The target is a peptidase C39-like domain-containing protein from Bacillota.

Target sequence: MKYINQLEHRDIPYEHNLDHGGVPEEKRNVAAAGCGPSCLCMMVDALTLSTYELTDCLKLSNEVGANREIGTSLKILGPVVAEKFNLNYGETSDLNELKAHLAKGGLAIANSGGGREGYTGVFTHGGHYILVVSADDNEACILDPSYKEGKYEEPGRDGKARAVDGFVYCSLKVLAEDCANRTPSYYLFSRKH

Starting binder sequence: MKLTKEEKEKIIKALAKIRFINYPIRVLAKGFGGKPNAEADKLDKILFKLSEAIDKIIDELSK

Here is the predicted structure of the unmutated complex.
């Protein structure tokens, strides 16, 4: 399956569906706003034999009105992509439901709200999507579309996640804490049988 | 003769260990930002079929 790092695609435009009253031009691109589409394209490549190009996903997002003021709404775009590729779609904020879904071969896009009073976000300070590709009894394996060297060693993050050859591992507890201020916390995808 | 609940759980747990590393292997085969590669694409298609088979076995044992 392919990995997409959104930070490598600043040259790919991604416009907002709503007038944000001066969203800077330098933020109207994949590097600044493309985490949702990046995760969806990686998920489709994982669960199907289809190739889903990032630019096609961006176009679909705009066609269905998903790129909102605060970012891409996976509540809007997620079910549309799932239908397009004949996948099951679900939503949960319950960690036990997430665990059961992953144990059955599903994938999840985690809706990290990150930082808040008394809590330093591990994957983001203010909002981000990450792809959970698997979990065992102890930890999740994550593809982070905004991965960069040193991201998980920032002040307040140390010891909570580890990067190994571009993969990111954290406990399911840490993942849940990072997503606790977002509803739904997890967007669920799986193959139909 | 049917598999016991305990036997099914042991099989599912063993298959879950294989799946935990399968997606990392598929990413490594394609490379992080690597060029298109026909050998890597062929390997990824084989590993996709492995993941699909594992999911089907787990689903069957969970009925």
């Amino acid at each position: 399956m392919k990995y997409i790092n959104q930070l490598e695609h600043r040259d790919i435009p991604y416009e907002h569906n709503l007038d944000h009253g001066g969203v800077p031009e330098e933020k109207r691109n994949v590097a600044a706003a493309g985490c949702g589409p990046s995760c969806l394209c990686m998920m489709v490549d994982a669960l199907t034999l289809s190739t889903y190009e990032l630019t096609d996903c961006l176009k679909l997002s705009n066609e269905v009105g998903a790129n909102r003021e605060i970012g891409t709404s996976l509540k809007i775009l997620g079910p549309v992509v799932a239908e397009k590729f004949n996948l099951n779609y679900g939503e949960t904020s319950d960690l036990n439901e997430l665990k059961a879904h992953l144990a059955k071969g599903g994938l999840a896009i985690a809706n990290s709200g990150g930082g808040r009073e008394g809590y330093t976000g591990v994957f983001t300070h203010g909002g981000h999507y990450i792809l959970v590709v698997s979990a065992d009894d102890n930890e999740a394996c994550i593809l982070d579309p905004s991965y960069k060297e040193g991201k998980y060693e920032e002040p307040g993050r140390d010891g909570k996640a580890r990067a190994v050859d571009g993969f990111v591992y954290c406990s399911l507890k840490v993942l849940a804490e990072d997503c606790a201020n977002r509803t739904p916390s997890y967007y669920l995808f799986s193959r139909k049988h | 003769m049917k598999l016991t609940k305990e036997e099914k759980e042991k099989i599912i747990k063993a298959l879950a260990k294989i799946r935990f590393i399968n997606y990392p292997i598929r990413v490594l085969a394609k490379g992080f930002g690597g060029k298109p590669n026909a050998e890597a694409d062929k390997l990824d298609k084989i590993l996709f079929k492995l993941s699909e088979a594992i999911d089907k076995i787990i689903d069957e044992l969970s009925k």

All structures and effects on binding described here come from computed models of the complex and their interface scores, not from measurement.

## Mutant 1: F20K

Phe20, in the binder's first helix, lies against target Ser134, Ala135, Asp136, Cys141 and Tyr169, and its backbone hydrogen-bonds to Ser134. F20K is predicted to be neutral. Lys20 keeps the hydrogen bond and forms a salt bridge with Asp136, but gives up most of the ring's packing, so gain and loss may cancel. The starting design remains the parent sequence.

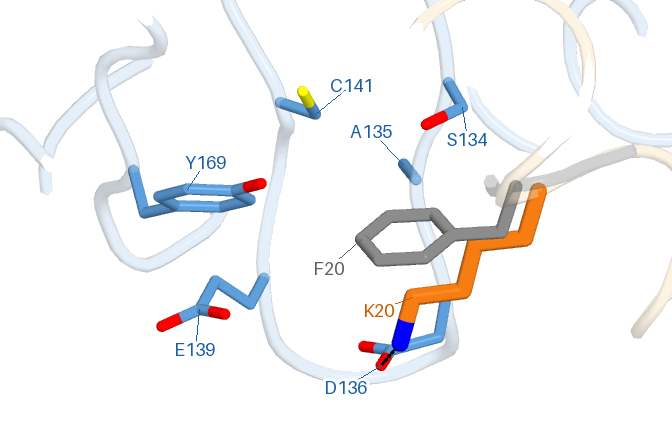
F20K (old side chain gray, new orange) near target Ser134, Asp136, Cys141 and Tyr169 (blue). Dashes in these pictures mark polar contacts in a single prediction; the text goes by what most predictions agree on, which may be fewer bonds.

## Mutant 2: D44S

Asp44, in the binder's second helix, hydrogen-bonds to the backbone of target Met1 and sits close to the like-charged target Asp45. D44S is predicted to impair binding and is discarded. Ser44 only grazes Met1, and binder Arg26 loses contacts with Met1 and Asp45. Anchoring the target's N-terminus apparently matters more than relieving the repulsion.

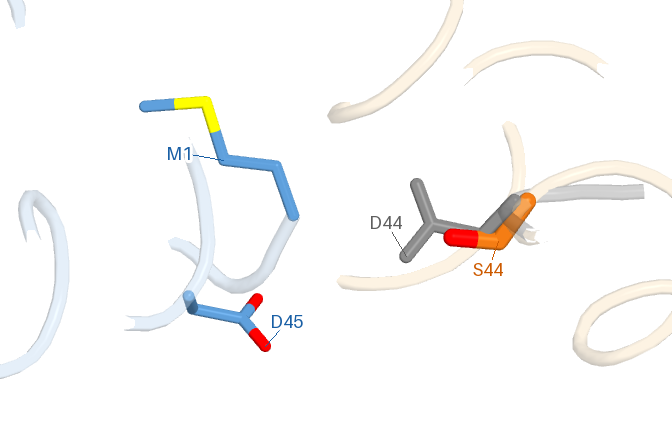
D44S beside target Met1 and Asp45.

## Mutant 3: R19E and I58R

Binder Arg19, in the first helix, hydrogen-bonds to the backbone of target Leu102 and Ala103 and rests on Gly105. Ile58, in the second helix, just brushes Ala103. The double mutant is superior by the score and becomes the parent sequence. Glu19 makes little contact, while Arg58 hydrogen-bonds to the backbone of Ala103 and Lys104. These residues end a target helix, where exposed carbonyls typically suit a cationic donor. Arg58 may take over that role from Arg19, although this mutant cannot separate the two mutations.

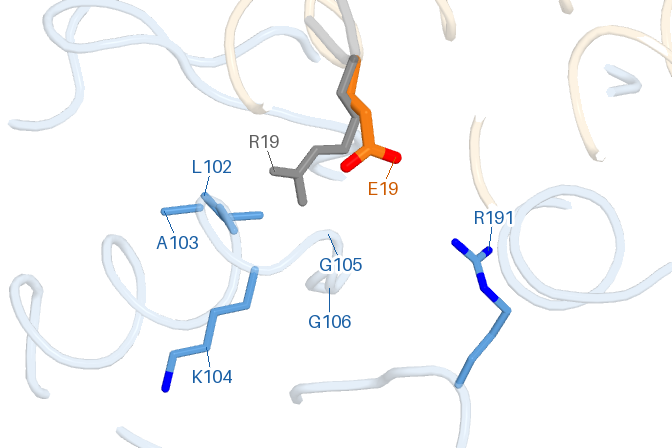
R19E near target Leu102 to Gly106 and Arg191.

## Mutant 4: F20I and V27I

Binder Phe20 still covers target Ser134 to Asp136, Cys141 and Tyr169, but now lacks its hydrogen bond to Ser134. Val27, further along the first helix, contacts target Met1, Leu143 and Phe167. Together the mutations leave the score essentially unchanged, and neither is kept. Ile20 regains the hydrogen bond but loses Cys141 and Tyr169, while Ile27 trades Leu143 for Tyr3. The contacts seem to be redistributed without net benefit.

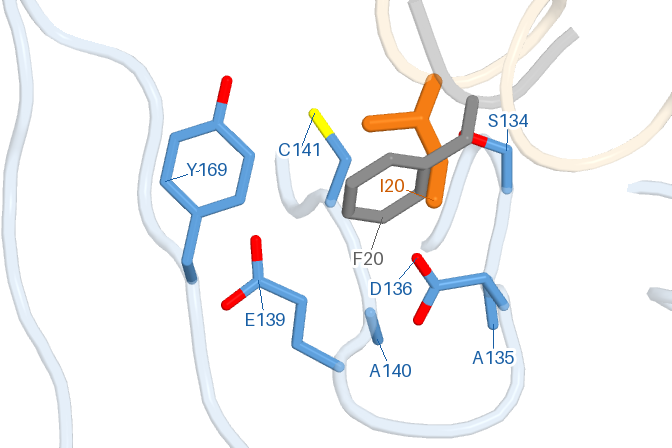
F20I near target Ser134 to Asp136, Cys141 and Tyr169.

## Mutant 5: F48R

Phe48, in the binder's second helix, rests on target Leu47, Thr48 and Leu49. F48R scores below the parent sequence and is dropped. Arg48 forms a salt bridge with target Asp45 and hydrogen-bonds to the backbone of Asp45, Thr48 and Leu49, but packs only against Leu49. Polar bonds carry a desolvation cost and probably do not make up for the lost aromatic cover on this leucine-rich patch.

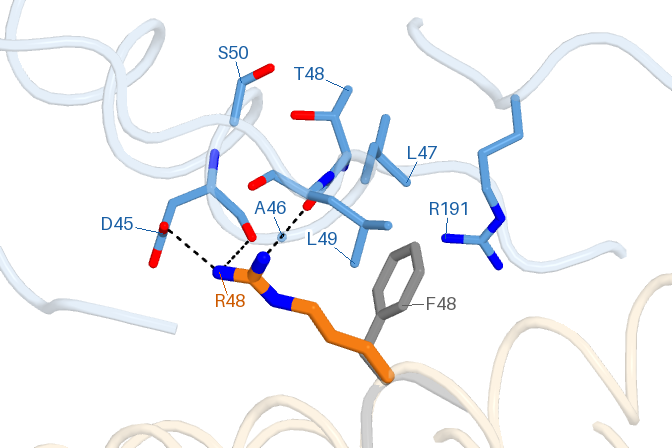
F48R beside target Asp45 to Ser50 and Arg191.

## Mutant 6: F20K

F20K is now made alongside Glu19 and Arg58, where binder Phe20 lies on target Ser134 to Asp136, Cys141 and Tyr169 without a hydrogen bond. It is predicted to improve binding and is carried forward. Lys20 pairs with Asp136 and restores the backbone bond to Ser134, while binder Ala16 and Glu19 settle against target Ala103 and Gly105. The contrast with mutant 1 suggests a dependence on context, perhaps because the lysine now has an acidic neighbor in place of an arginine.

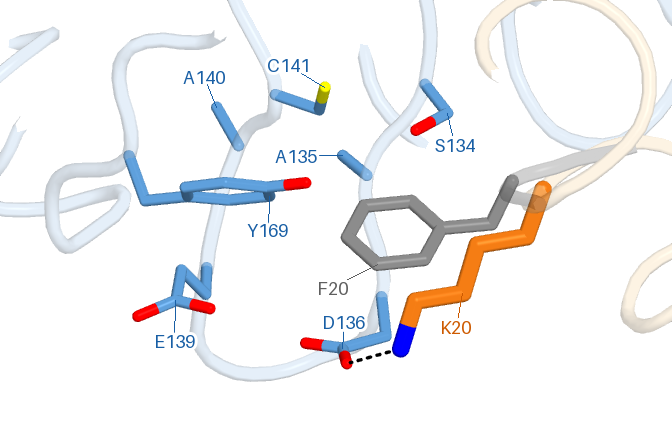
F20K near target Ser134, Asp136, Glu139 and Tyr169.

## Mutant 7: E19R and P24N

In the binder's first helix, Glu19 touches target Gly105 and Pro24 touches target Phe167. The pair of mutations is predicted to be strongly deleterious and is not retained. Both contacts persist, and Asn24 adds a hydrogen bond to target Tyr169, but binder Lys20 loses its bond to Ser134 and Ala16 leaves Ala103. The helix may be seated less well, and either mutation could be responsible.

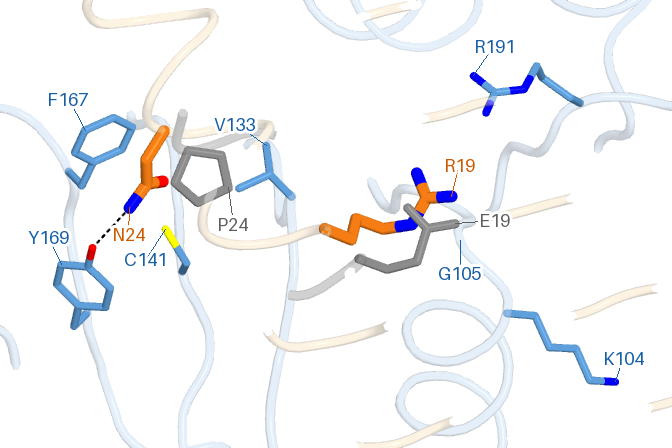
E19R and P24N near target Gly105, Phe167, Tyr169 and Arg191.

## Mutant 8: E19R and D59E

Binder Glu19 rests on target Gly105, and Asp59, late in the second helix, contacts and hydrogen-bonds to target His193. This mutant is inferior by the score, so the parent sequence stands. Arg19 adds contact with target Lys104, but the longer Glu59 scarcely meets His193. The lost hydrogen bond and the added positive charge near Lys104 are both plausible causes.

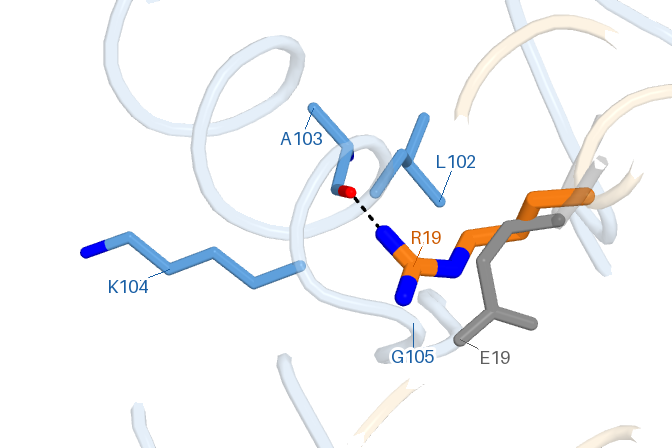
E19R beside target Leu102 to Gly105.

## Mutant 9: R58I

Binder Arg58 lies along target Lys104 and hydrogen-bonds to its backbone. Reverting it to isoleucine is predicted to impair binding severely, and arginine stays. Ile58 makes no lasting contact with the target, and binder Tyr23 loses its packing on Gly105. This single mutation shows that Arg58 matters in the model, probably through its reach and its ability to donate hydrogen bonds.

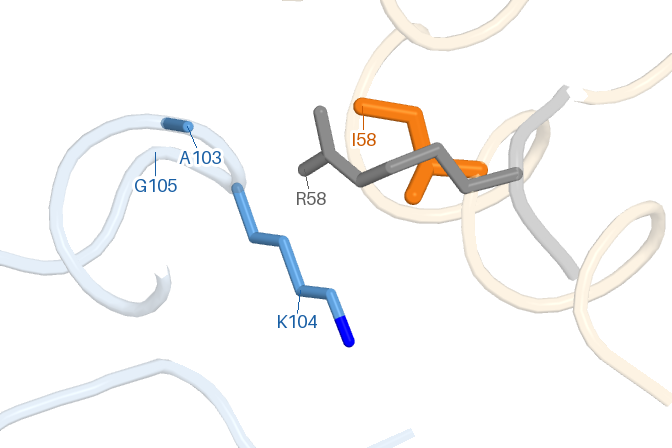
R58I near target Ala103, Lys104 and Gly105.

## Mutant 10: E19K and V27L

Binder Glu19 contacts target Gly105, while Val27 sits among target Met1, Leu143 and Phe167. The mutant scores far below the parent sequence and is set aside. Leu27 extends its contacts to target Lys2 and Tyr3, but Lys19 comes close to the like-charged target Arg191, and the hydrogen bonds from binder Lys20 to Ser134 and Tyr23 to Gly105 disappear. Repulsion at position 19, crowding at position 27, or both may displace the helix.

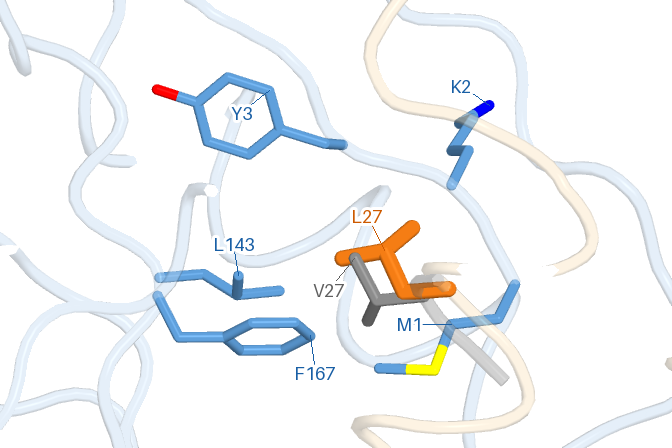
V27L among target Met1, Lys2, Tyr3, Leu143 and Phe167.

## Mutant 11: E19H and F32H

Binder Glu19 touches target Gly105. Phe32, in the loop between the binder's helices, spreads across target Tyr3, Leu143, Asp165, Gly166 and Phe167. The two histidines are predicted to be deleterious and are not adopted. His19 still meets Gly105, but His32 keeps only Tyr3 and Gly166. A smaller, more polar ring probably suits this largely hydrophobic patch less well, though removing the charge at position 19 may also contribute.

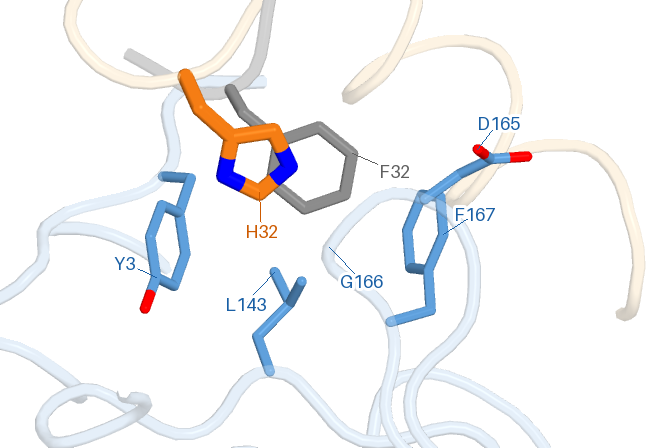
F32H near target Tyr3, Leu143, Gly166 and Phe167.

## Mutant 12: R58S

R58S replaces the binder arginine that contacts target Lys104 and bonds to its backbone. The result is markedly inferior by the score, and Arg58 is retained. Ser58 has no stable target contact, and binder Lys20 loses its bond to Ser134. As with isoleucine, the side chain appears too short, so polarity alone does not seem sufficient.

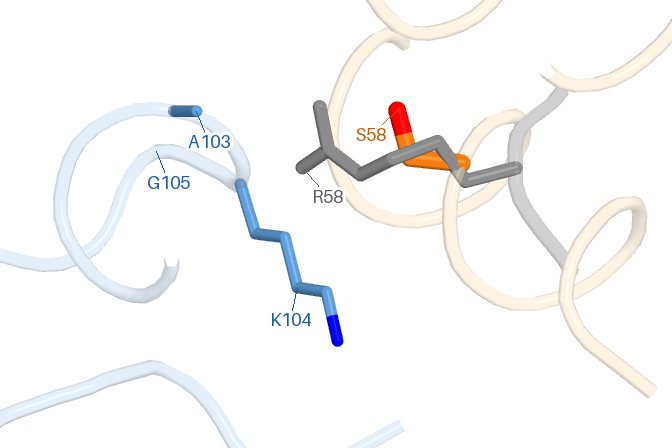
R58S near target Ala103, Lys104 and Gly105.

## Mutant 13: A29I

Ala29, in the binder's first helix, makes no consistent contact with the target. A29I is predicted to be beneficial and joins the parent sequence. Ile29 does not engage the target either. Elsewhere, binder Glu19 gains contact with target Ala103 and Lys104, while Lys20 and Arg26 each lose an interaction. The contacts do not explain the gain, which may arise indirectly from packing within the binder.

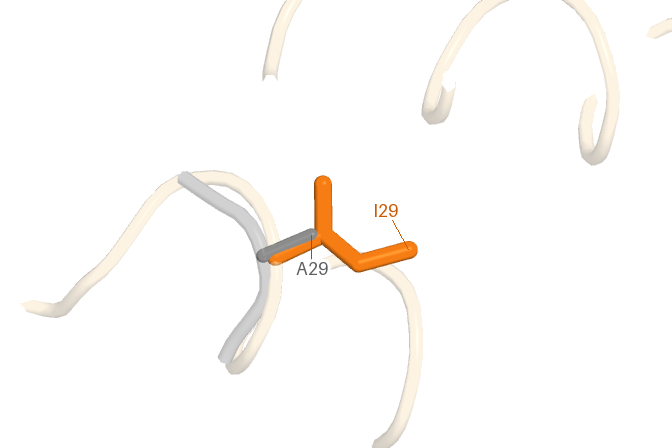
A29I, with no target residue close enough to be drawn.

## Mutant 14: E19R and K20F

Binder Glu19 now lies against target Ala103, Lys104 and Gly105, and Lys20 bonds to target Ser134 and pairs with Asp136. Restoring both starting residues is predicted to impair binding greatly, and the parent sequence is unchanged. Phe20 recovers its broad packing but makes neither polar interaction, and Arg19 keeps only Gly105. Binder Tyr23 also detaches from Gly105. The ring's extra surface apparently cannot offset these combined losses.

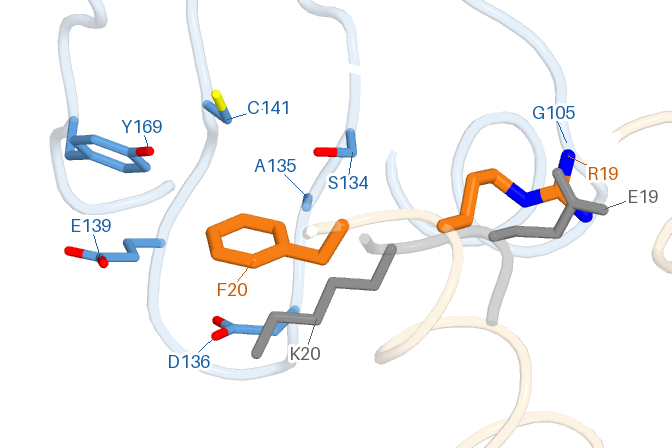
E19R and K20F near target Gly105, Ser134, Asp136 and Tyr169.

## Mutant 15: D55Q

Asp55, in the binder's second helix, forms a salt bridge with target Arg191 and touches His193. D55Q scores far below the parent sequence and is discarded. Gln55 keeps the His193 contact but cannot form the ion pair, and binder Ala16 and Glu19 lose contact with Ala103. A negative charge facing Arg191 therefore seems important.

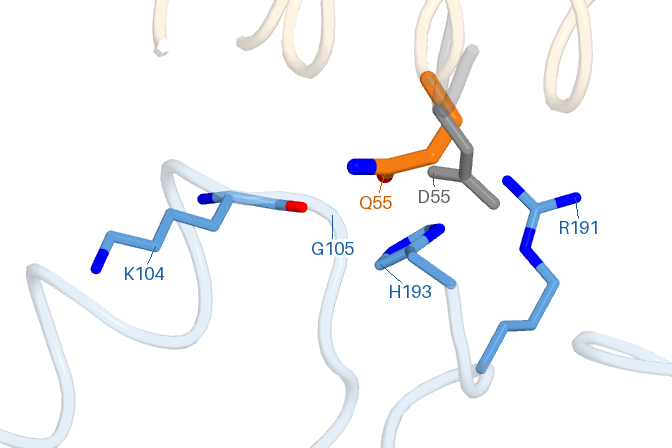
D55Q near target Lys104, Arg191 and His193.

## Mutant 16: E19R

Binder Glu19, which contacts target Ala103, Lys104 and Gly105, is here mutated alone. E19R is predicted to be strongly deleterious, and glutamate is kept. Arg19 touches only Gly105 and approaches target Arg191, while binder Ala16, Tyr23 and Pro24 each lose a contact. Position 19 appears to prefer an acid in these basic surroundings, consistent with the lower scores of every mutant that replaces Glu19.

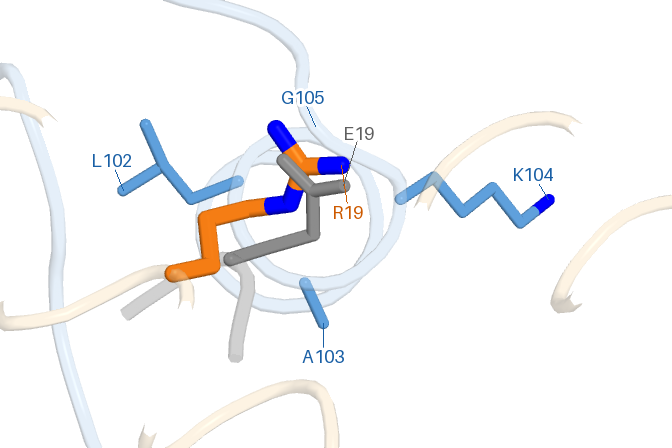
E19R beside target Leu102 to Gly105.

## Final design and target preferences

The best design is mutant 13, which carries R19E, F20K, A29I and I58R. It scores far above the starting design, and its interface is predicted with confidence.

Final binder sequence: MKLTKEEKEKIIKALAKIEKINYPIRVLIKGFGGKPNAEADKLDKILFKLSEAIDKIRDELSK

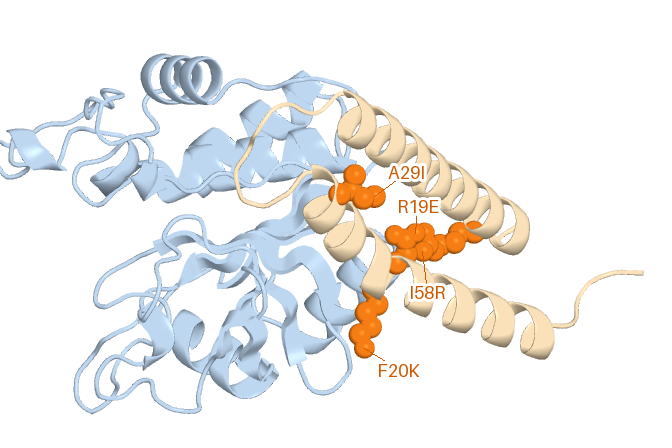
The final complex, with the target pale blue, the binder pale orange and the side chains that differ from the start as orange spheres.

The predictions favor a hydrophobic center flanked by matched charges. Binder Tyr23, Pro24, Val27, Leu28 and Phe32 cover the surface formed by target Met1, Tyr3, Leu107, Val133, Leu143 and Phe167, and Phe48 covers target Leu47 to Leu49. Nonpolar side chains appear to suit these positions, although the mutants with a larger residue at 27 bring no gain. Binder Arg26 and Asp44 hold target Met1 through hydrogen bonds to its backbone.

Around this center, the models favor acids at binder position 19, near target Lys104 and Arg191, and at 55, paired with Arg191. They also favor a long hydrogen-bond donor, arginine, at 58 to reach the Lys104 backbone. Lysine at 20, facing target Asp136, is favored once Glu19 and Arg58 are present. Isoleucine at 29 helps without touching the target, and the evidence for Asp59 against target His193 is only suggestive.

The predictions disfavor a positive charge at 19, loss of the charge at 55, serine at 44, short side chains at 58, arginine at 48 and possibly a polar ring at 32. Added hydrogen bonds are a poor guide on their own: one between binder Ser51 and target Arg191 appears in many of the lower-scoring mutants and is absent from the final design.